# A nanobody against a helical face of a MerR family regulator

A phenylalanine at the end of a helix was the most distinctive residue of this site on the target, a MerR family transcriptional regulator from Alphaproteobacteria. Around it lay leucines and valines, with a short loop on one side and a methionine and two histidines farther along the next helix. Structures and outcomes alike were computed, with no assay behind them.

Target sequence, possibly a single domain: MSRVYSVEELVAAIPGLTLTRLRRLEASEVVRPMITDDAAPAYRAVDRARLQLACHLSEVFDLDEDALGLVMDLVDRMHGLHAELDALLRAVAEQPEPVRRELGRAFIRYRRARGRAPE

Starting nanobody (VHH): QVQLVETGGGLVQAGGSLRLSCAASGNIDSILLSGWFRQAPGKQRELVAAILIDGGAYYADSVKGRFTISRDNTKGSVYLQMNSLKPEDTAVYYCAALAFSPESPPAVYWGRGTQVTVSS

A model of the two together, with the target as the first chain:
């Protein structure tokens, strides 16, 4: 069972996070808590990491809420792609070694071709 | 491990131009947001320009119209073209980027900086 965090634990753990800021981030859908059986909000480790990043980006790059939302949406899309790639790589790892070698070579060729593809 | 390296700094006379480059190395999936920052002696580090992966660019008022940030989508390299340089632009310039890598959560990475000195 994955570790979950309460509101109090998040505010204590994340520099720059206050209850007010957490509520604003929830209202902007930057983070969505899980609702437990007790109807208390709970946050997973990925939610804590997401909040840490959001607070850090806002501080470093002086992002307004619209820009922060856009960046965090891009982070979500990259996480999804990473998860799909990880699943693909696990499937490839189940193949015989000659197949894995050929797939690896093809991937490198396609990456190089994509970098030079006309727009 | 992701590393950022700045190049292109140096000494230039007022009114001159420099082009800074930031190269990323290591096992990187993507760079979603990059920026150039500067820190003059006795001052706090300040954002100079930032660019998103889609090309949207943002500039500090003090450099708007003189500096241009750009990126090479194929290599993920980021550039800062600095024109009409003034002595007030003298600072160490740092590159920073929000990067995804397969081995770690997304994080902001910083370069070591490159000195830009503008003489009168």
């Amino acid at each position: 069972m994955s570790r979950v965090y309460s509101v109090e634990e998040l505010v204590a753990a994340i520099p720059g996070l206050t209850l007010t800021r957490l509520r604003r981030l929830e209202a902007s859908e930057v983070v969505r808590p899980m609702i437990t059986d007790d109807a208390a909000p709970a946050y997973r480790a990925v939610d804590r990491a997401r909040l840490q990043l959001a607070c850090h980006l806002s501080e470093v790059f002086d992002l307004d809420e619209d820009a922060l939302g856009l960046v965090m949406d891009l982070v979500d899309r990259m996480h999804g792609l990473h998860a799909e790639l990880d699943a693909l790589l696990r499937a490839v790892a189940e193949q015989p070694e000659p197949v894995r070698r050929e797939l690896g070579r093809a991937f490198i060729r396609y990456r190089r071709a994509r970098g030079r593809a006309p727009e | 491990q992701v590393q950022l390296v700045e190049t292109g700094g140096g000494l230039v006379q007022a009114g001159g131009s420099l082009r800074l480059s930031c190269a990323a190395s290591g096992n990187i999936d993507s760079i979603l947001l990059s920026g150039w920052f500067r820190q003059a002696p006795g001052k706090q580090r300040e954002l100079v320009a930032a660019i998103l992966i889609d090309g949207g660019a943002y500039y500090a008022d003090s450099v708007k119209g003189r500096f241009t940030i750009s990126r090479d989508n194929t290599k993920g390299s980021v550039y800062l073209q600095m024109n009409s340089l003034k002595p007030e632009d003298t600072a160490v310039y740092y590159c920073a980027a929000l990067a995804f890598s397969p081995e770690s959560p997304p994080a902001v990475y910083w370069g070591r900086g490159t000195q830009v000195t503008v003489s009168s």

Numbering runs sequentially along each chain and follows no antibody scheme. That phenylalanine, target F61, began in contact with binder L33, F37, L47 and V108. Binder L98 lay against target L53 and L57, while binder S30, L32 and F100 gathered around target M78. Each candidate carried mutations in the binder and was compared with the parent, the best design up to that point.

## CDR1 and the rim of the site

With S34->W/P102->H introduced, predicted affinity held steady. Binder W34 only grazed target F61, as the serine had, and position 102 made no lasting contact as either proline or histidine. The larger rings apparently found nothing new to cover, and the parent was kept.

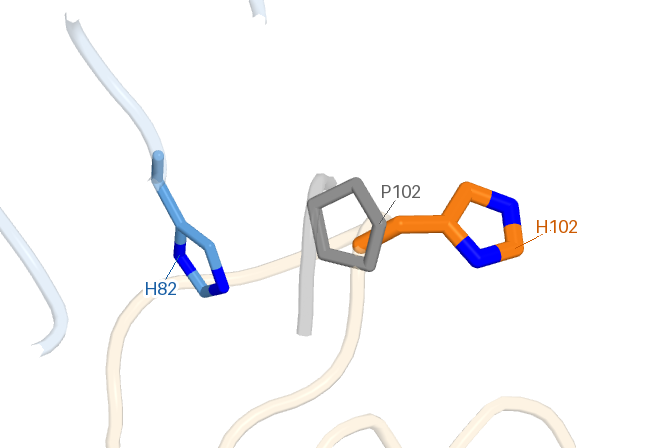
P102->H near target H82, with the old side chain in gray, the new one in orange and target residues in blue. In every panel, a dashed line is a polar contact in that particular model; the description keeps to bonds found in a majority of the models.

Carrying S30->N/L33->Y, the binder was predicted to interact more weakly than the parent. Binder S30 had rested on target M78 and binder L33 on target F61, but the candidate could not be placed reliably. A tyrosine may have crowded F61, although the asparagine could also have contributed.

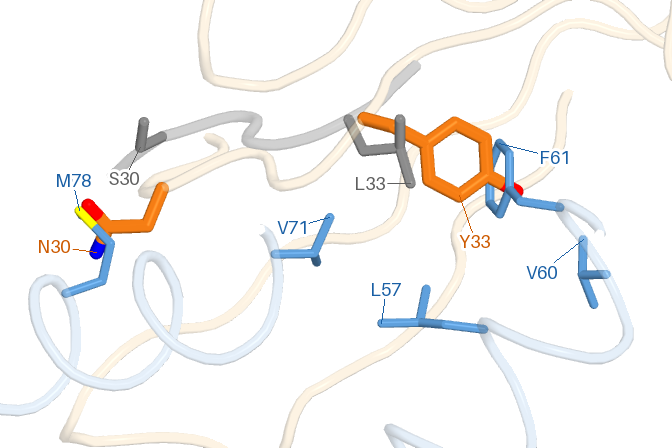
L33->Y/S30->N laid onto the parent's pose, with target L57, V60, F61, V71 and M78.

S30->T left modelled binding about where it was. Threonine lay against target M78 just as serine had, and binder D29 gained a contact with target H82. Neither the extra methyl group nor that contact earned the candidate a place as parent.

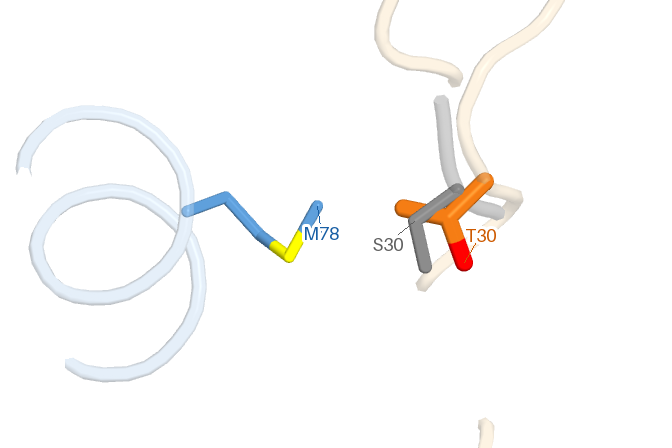
S30->T beside target M78.

The complex bearing I53->L/F100->M was predicted to be about as tight as the parent's. In CDR2, position 53 lost its faint touch on target L74. In CDR3, methionine kept the phenylalanine's contacts with target M78 and H79 but not V75, while binder D29 reached target H82. A flexible nonpolar chain seemed an adequate substitute for the ring, but the parent stayed.

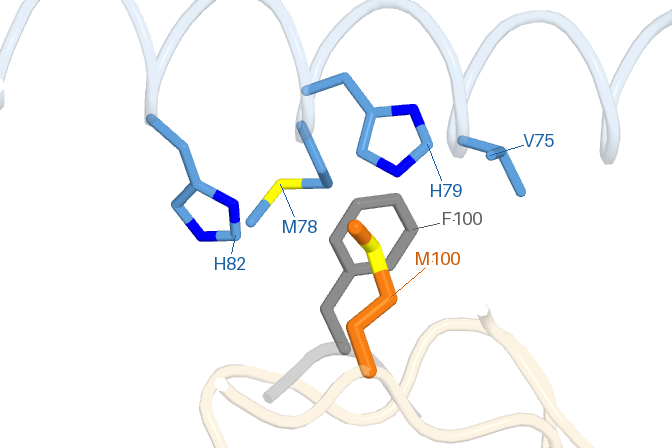
F100->M among target V75, M78, H79 and H82.

For G35->L/L52->F/P102->D, the prediction was looser binding. Binder G35 had skimmed target F61, binder L52 had brushed target L70 and V71, and binder P102 had no stable partner. No trustworthy pose emerged. Added bulk at 35 or 52 could have held the surfaces apart, though the effects were not separated.

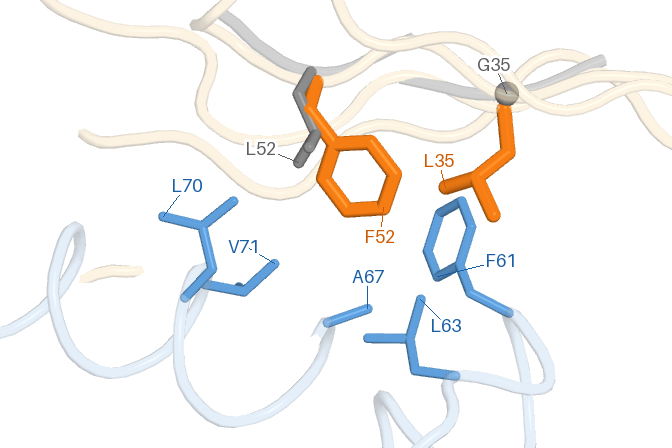
L52->F/G35->L laid onto the parent's pose, with target F61, L63, A67, L70 and V71.

## CDR3 and the hydrophobic patch between the helices

For the D29->T/L98->V variant, the computed strength of binding shrank. Binder D29 had only lightly met target M78 and H82, whereas binder L98 sat against target L53 and L57. The candidate's position was uncertain, so its contacts could not be read. The shorter valine may have fallen short of those leucines.

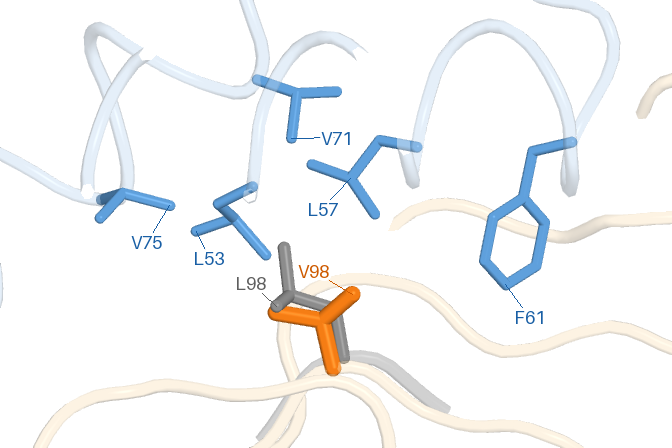
L98->V with target L53, L57, F61, V71 and V75.

With D54->T/L98->F introduced, predicted affinity rose. Binder F98 kept target L53 and L57 and added V71 and V75, spanning both helices. Binder T54 brushed target L70, where the aspartate had made no regular contact, and binder V108 let go of target H56. Fuller coverage of the nonpolar patch was a plausible cause, but removing the charge at 54 may also have helped. This candidate became the parent.

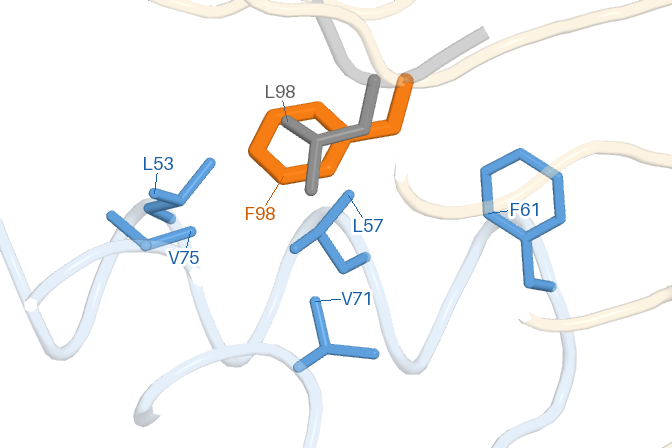
L98->F among target L53, L57, F61, V71 and V75.

Carrying L52->I/F100->H, the binder formed a far weaker predicted interaction than the new parent, with no dependable pose. Binder L52 had skirted target A67, L70 and V71, and binder F100 had covered target V75, M78 and H79. Histidine offered that surface a smaller, more polar ring, while isoleucine moved a branch closer to the backbone. Either might have spoiled the fit.

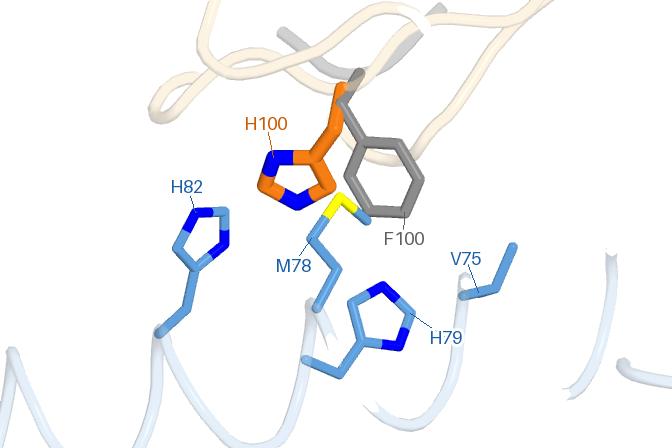
F100->H with target V75, M78, H79 and H82.

Modelled binding worsened sharply with L52->V/F98->Y/F100->L, and the binder could not be positioned with confidence. Tyrosine would have brought a hydroxyl among the target leucines and valines around binder F98, a costly place to bury a polar group. The other mutations shortened side chains facing target L70 and M78, so the cause remained open.

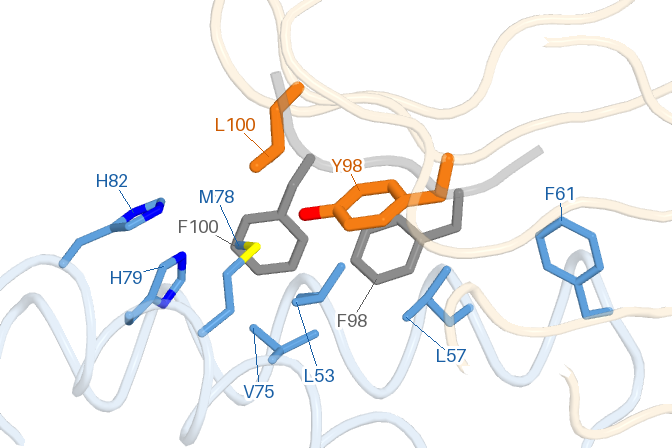
F98->Y/F100->L with target L53, L57, F61, V75, M78, H79 and H82.

The complex bearing Y58->I/F98->S was predicted to be much looser than the parent's. Binder Y58 had leaned on target A67, and binder F98 had linked target L53 and L57 to V71 and V75. No convincing arrangement replaced these contacts. A small, polar serine would probably have left the patch unfilled.

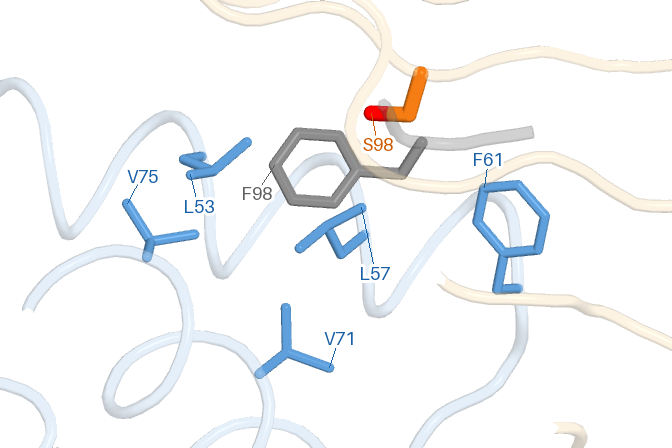
F98->S facing target L53, L57, F61, V71 and V75.

I53->Y/Y58->F/F98->N was also predicted to bind far more loosely, again without a settled pose. Binder I53 had just reached target L74, and binder Y58, over target A67, lost only its hydroxyl. The likeliest difficulty was asparagine at 98, whose amide would have found no hydrogen-bonding partner among the nonpolar side chains, though it was not tested alone.

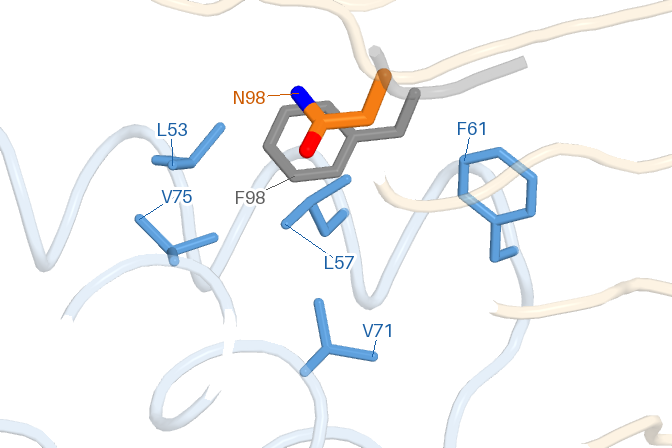
F98->N facing target L53, L57, F61, V71 and V75.

## The side chains around the core

For the L33->I variant, the predicted strength of binding grew. Leucine had touched target F61 and L63; isoleucine kept F61 and exchanged L63 for L57 and V71. Binder T54 also settled onto target L70, and binder A96 onto target F61. Since the two side chains are isomers, shape was the likely reason, with the new branching better suited to the space between the helices. I33 was carried forward in a new parent.

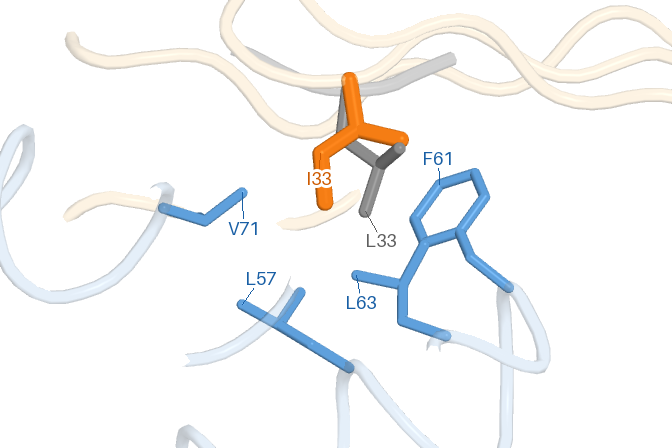
L33->I with target L57, F61, L63 and V71.

With L32->V/Y58->K/F100->Y introduced, computed affinity fell steeply. In the parent, binder L32 lay on target L74, binder Y58 grazed target L63, D64 and A67, and binder F100 spread over target V75, M78, H79 and H82. The candidate had no reliable pose to show which change mattered.

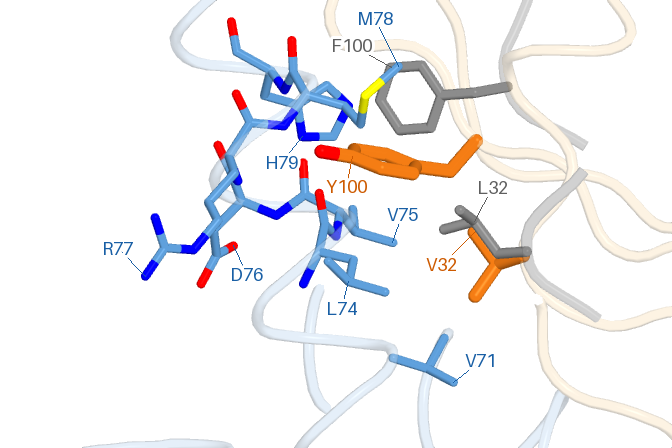
F100->Y/L32->V laid onto the parent's pose, with target V71, L74, V75, D76, R77, M78 and H79.

Carrying F100->Y alone, the binder was predicted to interact more weakly than the parent. The tyrosine hydrogen-bonded to the backbone of target V75 and still touched M78 and H82, but no longer packed against V75 or H79. In this setting, the new bond apparently did not repay the lost packing.

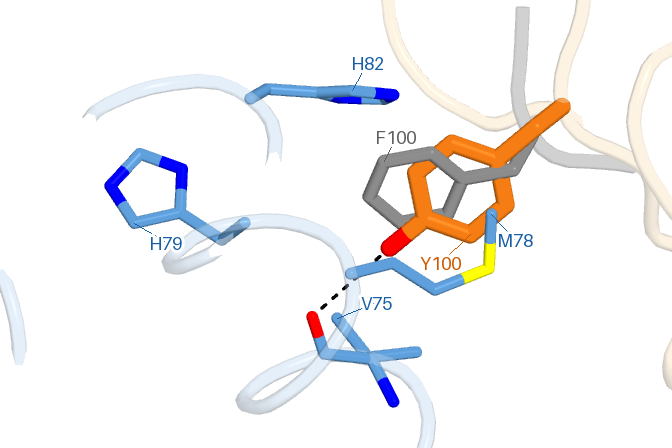
F100->Y with target V75, M78, H79 and H82.

L32->V by itself made modelled binding much worse and left the binder's placement unresolved. Binder L32 had covered target L74, and valine, shorter and branched nearer the backbone, may have been unable to do so. This mutation alone was enough to account for a loss as large as that of the earlier triple containing it.

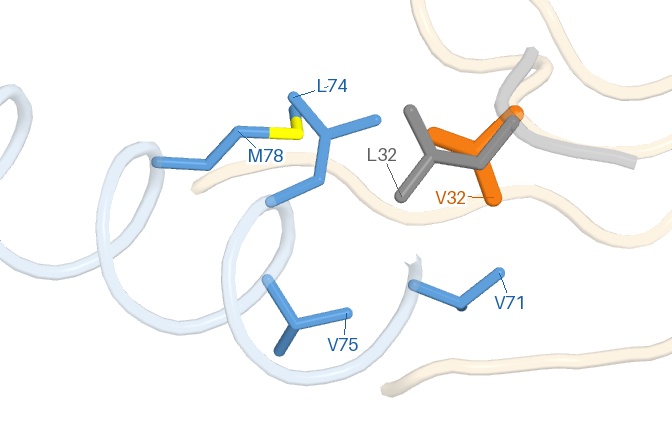
L32->V with target V71, L74, V75 and M78.

## CDR2, the target loop and the histidine edge

The complex bearing Y58->I was expected to be no tighter or looser than the parent's. Isoleucine packed against target L63, replacing the tyrosine's glancing contacts with L63, D64 and A67, while binder I33 lost target L57. The parent was retained. Position 58 seemed not to need a ring, which pointed toward F98->S as the trouble in their earlier pairing.

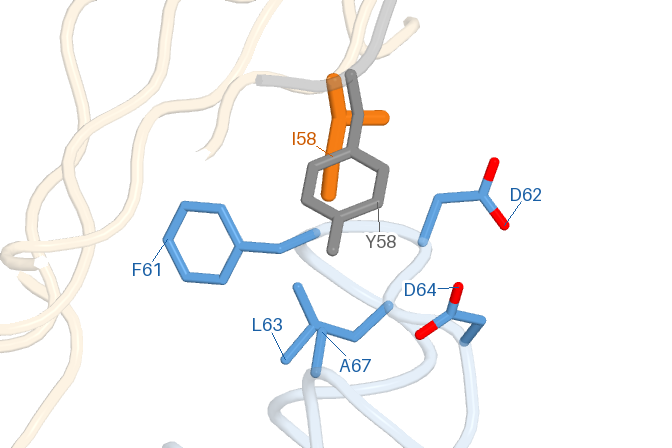
Y58->I near target F61, D62, L63, D64 and A67.

For L52->S/F98->L/S101->A, the prediction was far looser binding, with no credible pose. Binder L52 had rested on target A67, binder F98 had bridged the helices, and binder S101 had brushed target H82. Leucine at 98 had supported a pose in the starting design, so its return may not have been the whole explanation. Losing the nonpolar side chain at 52 could have added to the damage.

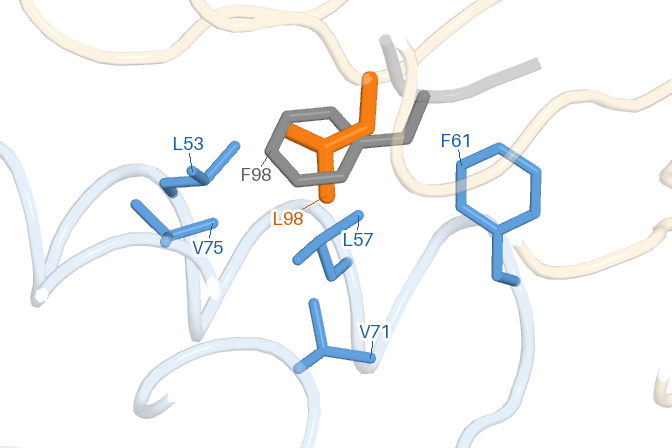
F98->L with target L53, L57, F61, V71 and V75.

For the D29->S/Y58->K/F100->Y variant, the computed strength of binding grew, and it became the parent. Where binder Y58 had only skimmed the loop, K58 lay along target D62, forming a salt bridge with it and a hydrogen bond to its backbone. Binder Y100 packed on target M78 and H79, this time hydrogen-bonding to H79. Binder S29 gave up the aspartate's hydrogen bond to target H82 and kept only a light touch on M78, while binder L32 gained M78 and binder P102 gained H82.

Because F100->Y alone had lowered predicted affinity, the gain presumably depended on its companions. The charge pairing was an appealing explanation, but neither Y58->K nor D29->S was tested alone.

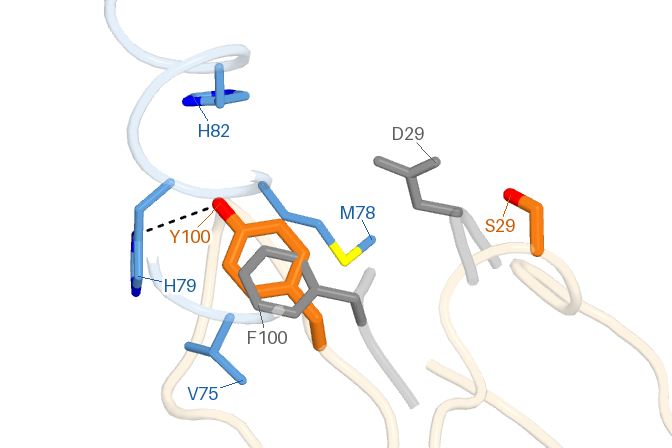
F100->Y/D29->S with target V75, M78, H79 and H82.

With G35->N introduced, predicted affinity fell a long way. Glycine had sat just within reach of target F61; asparagine hydrogen-bonded to target H56, and the whole binder shifted. Binder F37 gained target H56, binder L52 gained target F61, and the backbone of binder S101 bonded to target H79. However, binder L32 lost target L74 and M78, and binder I33 lost target L57. Accommodating a side chain at 35 seemed to cost more packing than the new contacts restored, and the parent stood.

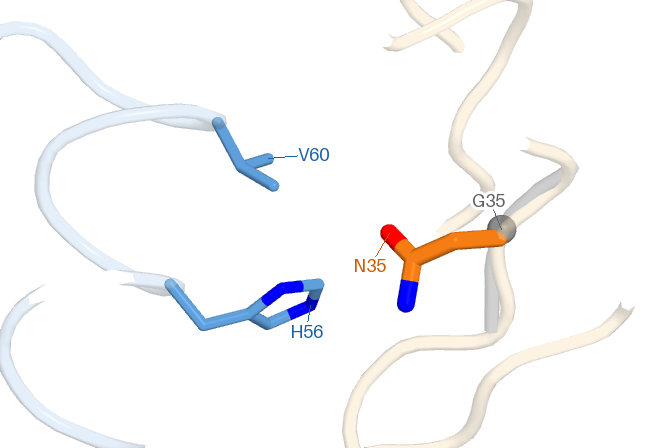
G35->N with target H56 and V60, the old binder laid onto the new pose.

## What this target wants from a binder

The best design carried D29->S/L33->I/D54->T/Y58->K/L98->F/F100->Y. Its predicted binding was far better than that of the start, although the modelled interface was only moderately certain.

Final sequence: QVQLVETGGGLVQAGGSLRLSCAASGNISSILISGWFRQAPGKQRELVAAILITGGAKYADSVKGRFTISRDNTKGSVYLQMNSLKPEDTAVYYCAAFAYSPESPPAVYWGRGTQVTVSS

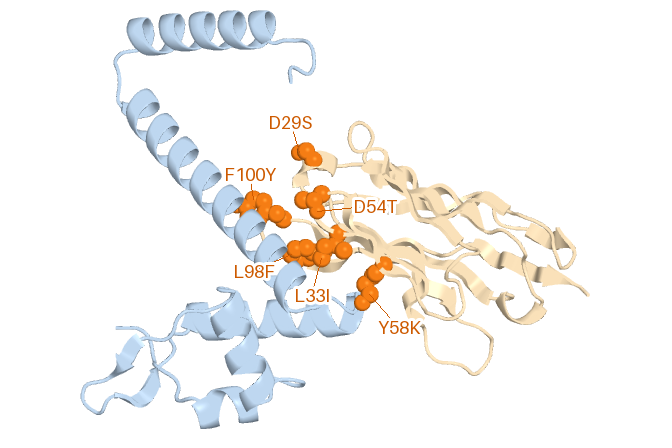
The final complex, with the target in pale blue, the binder in pale orange and the side chains that differ from the start as orange spheres.

The predictions favored a closely fitted hydrophobic core: phenylalanine at binder 98 across target L53, L57, F61, V71 and V75, isoleucine at 33 beside it, and leucine at 32 over target L74 and M78. Binder F37, L47, A96, V108 and W110 completed the cover over target V60 and F61, though none was varied.

At the edges, the favored design had leucine at binder 52 against target L63, threonine at 54 against L70, and lysine at 58 paired with D62. Binder 100 appeared to need a large, mostly nonpolar side chain over target M78 and H79, with tyrosine favored only in company with S29 and K58.

The predictions argued against shortening binder L32 or giving G35 a side chain. They also disfavored smaller or more polar replacements for F98 and any replacement tried for L52, although that evidence came from combined mutations. New hydrogen bonds did not improve predicted binding when they came at the expense of nonpolar packing.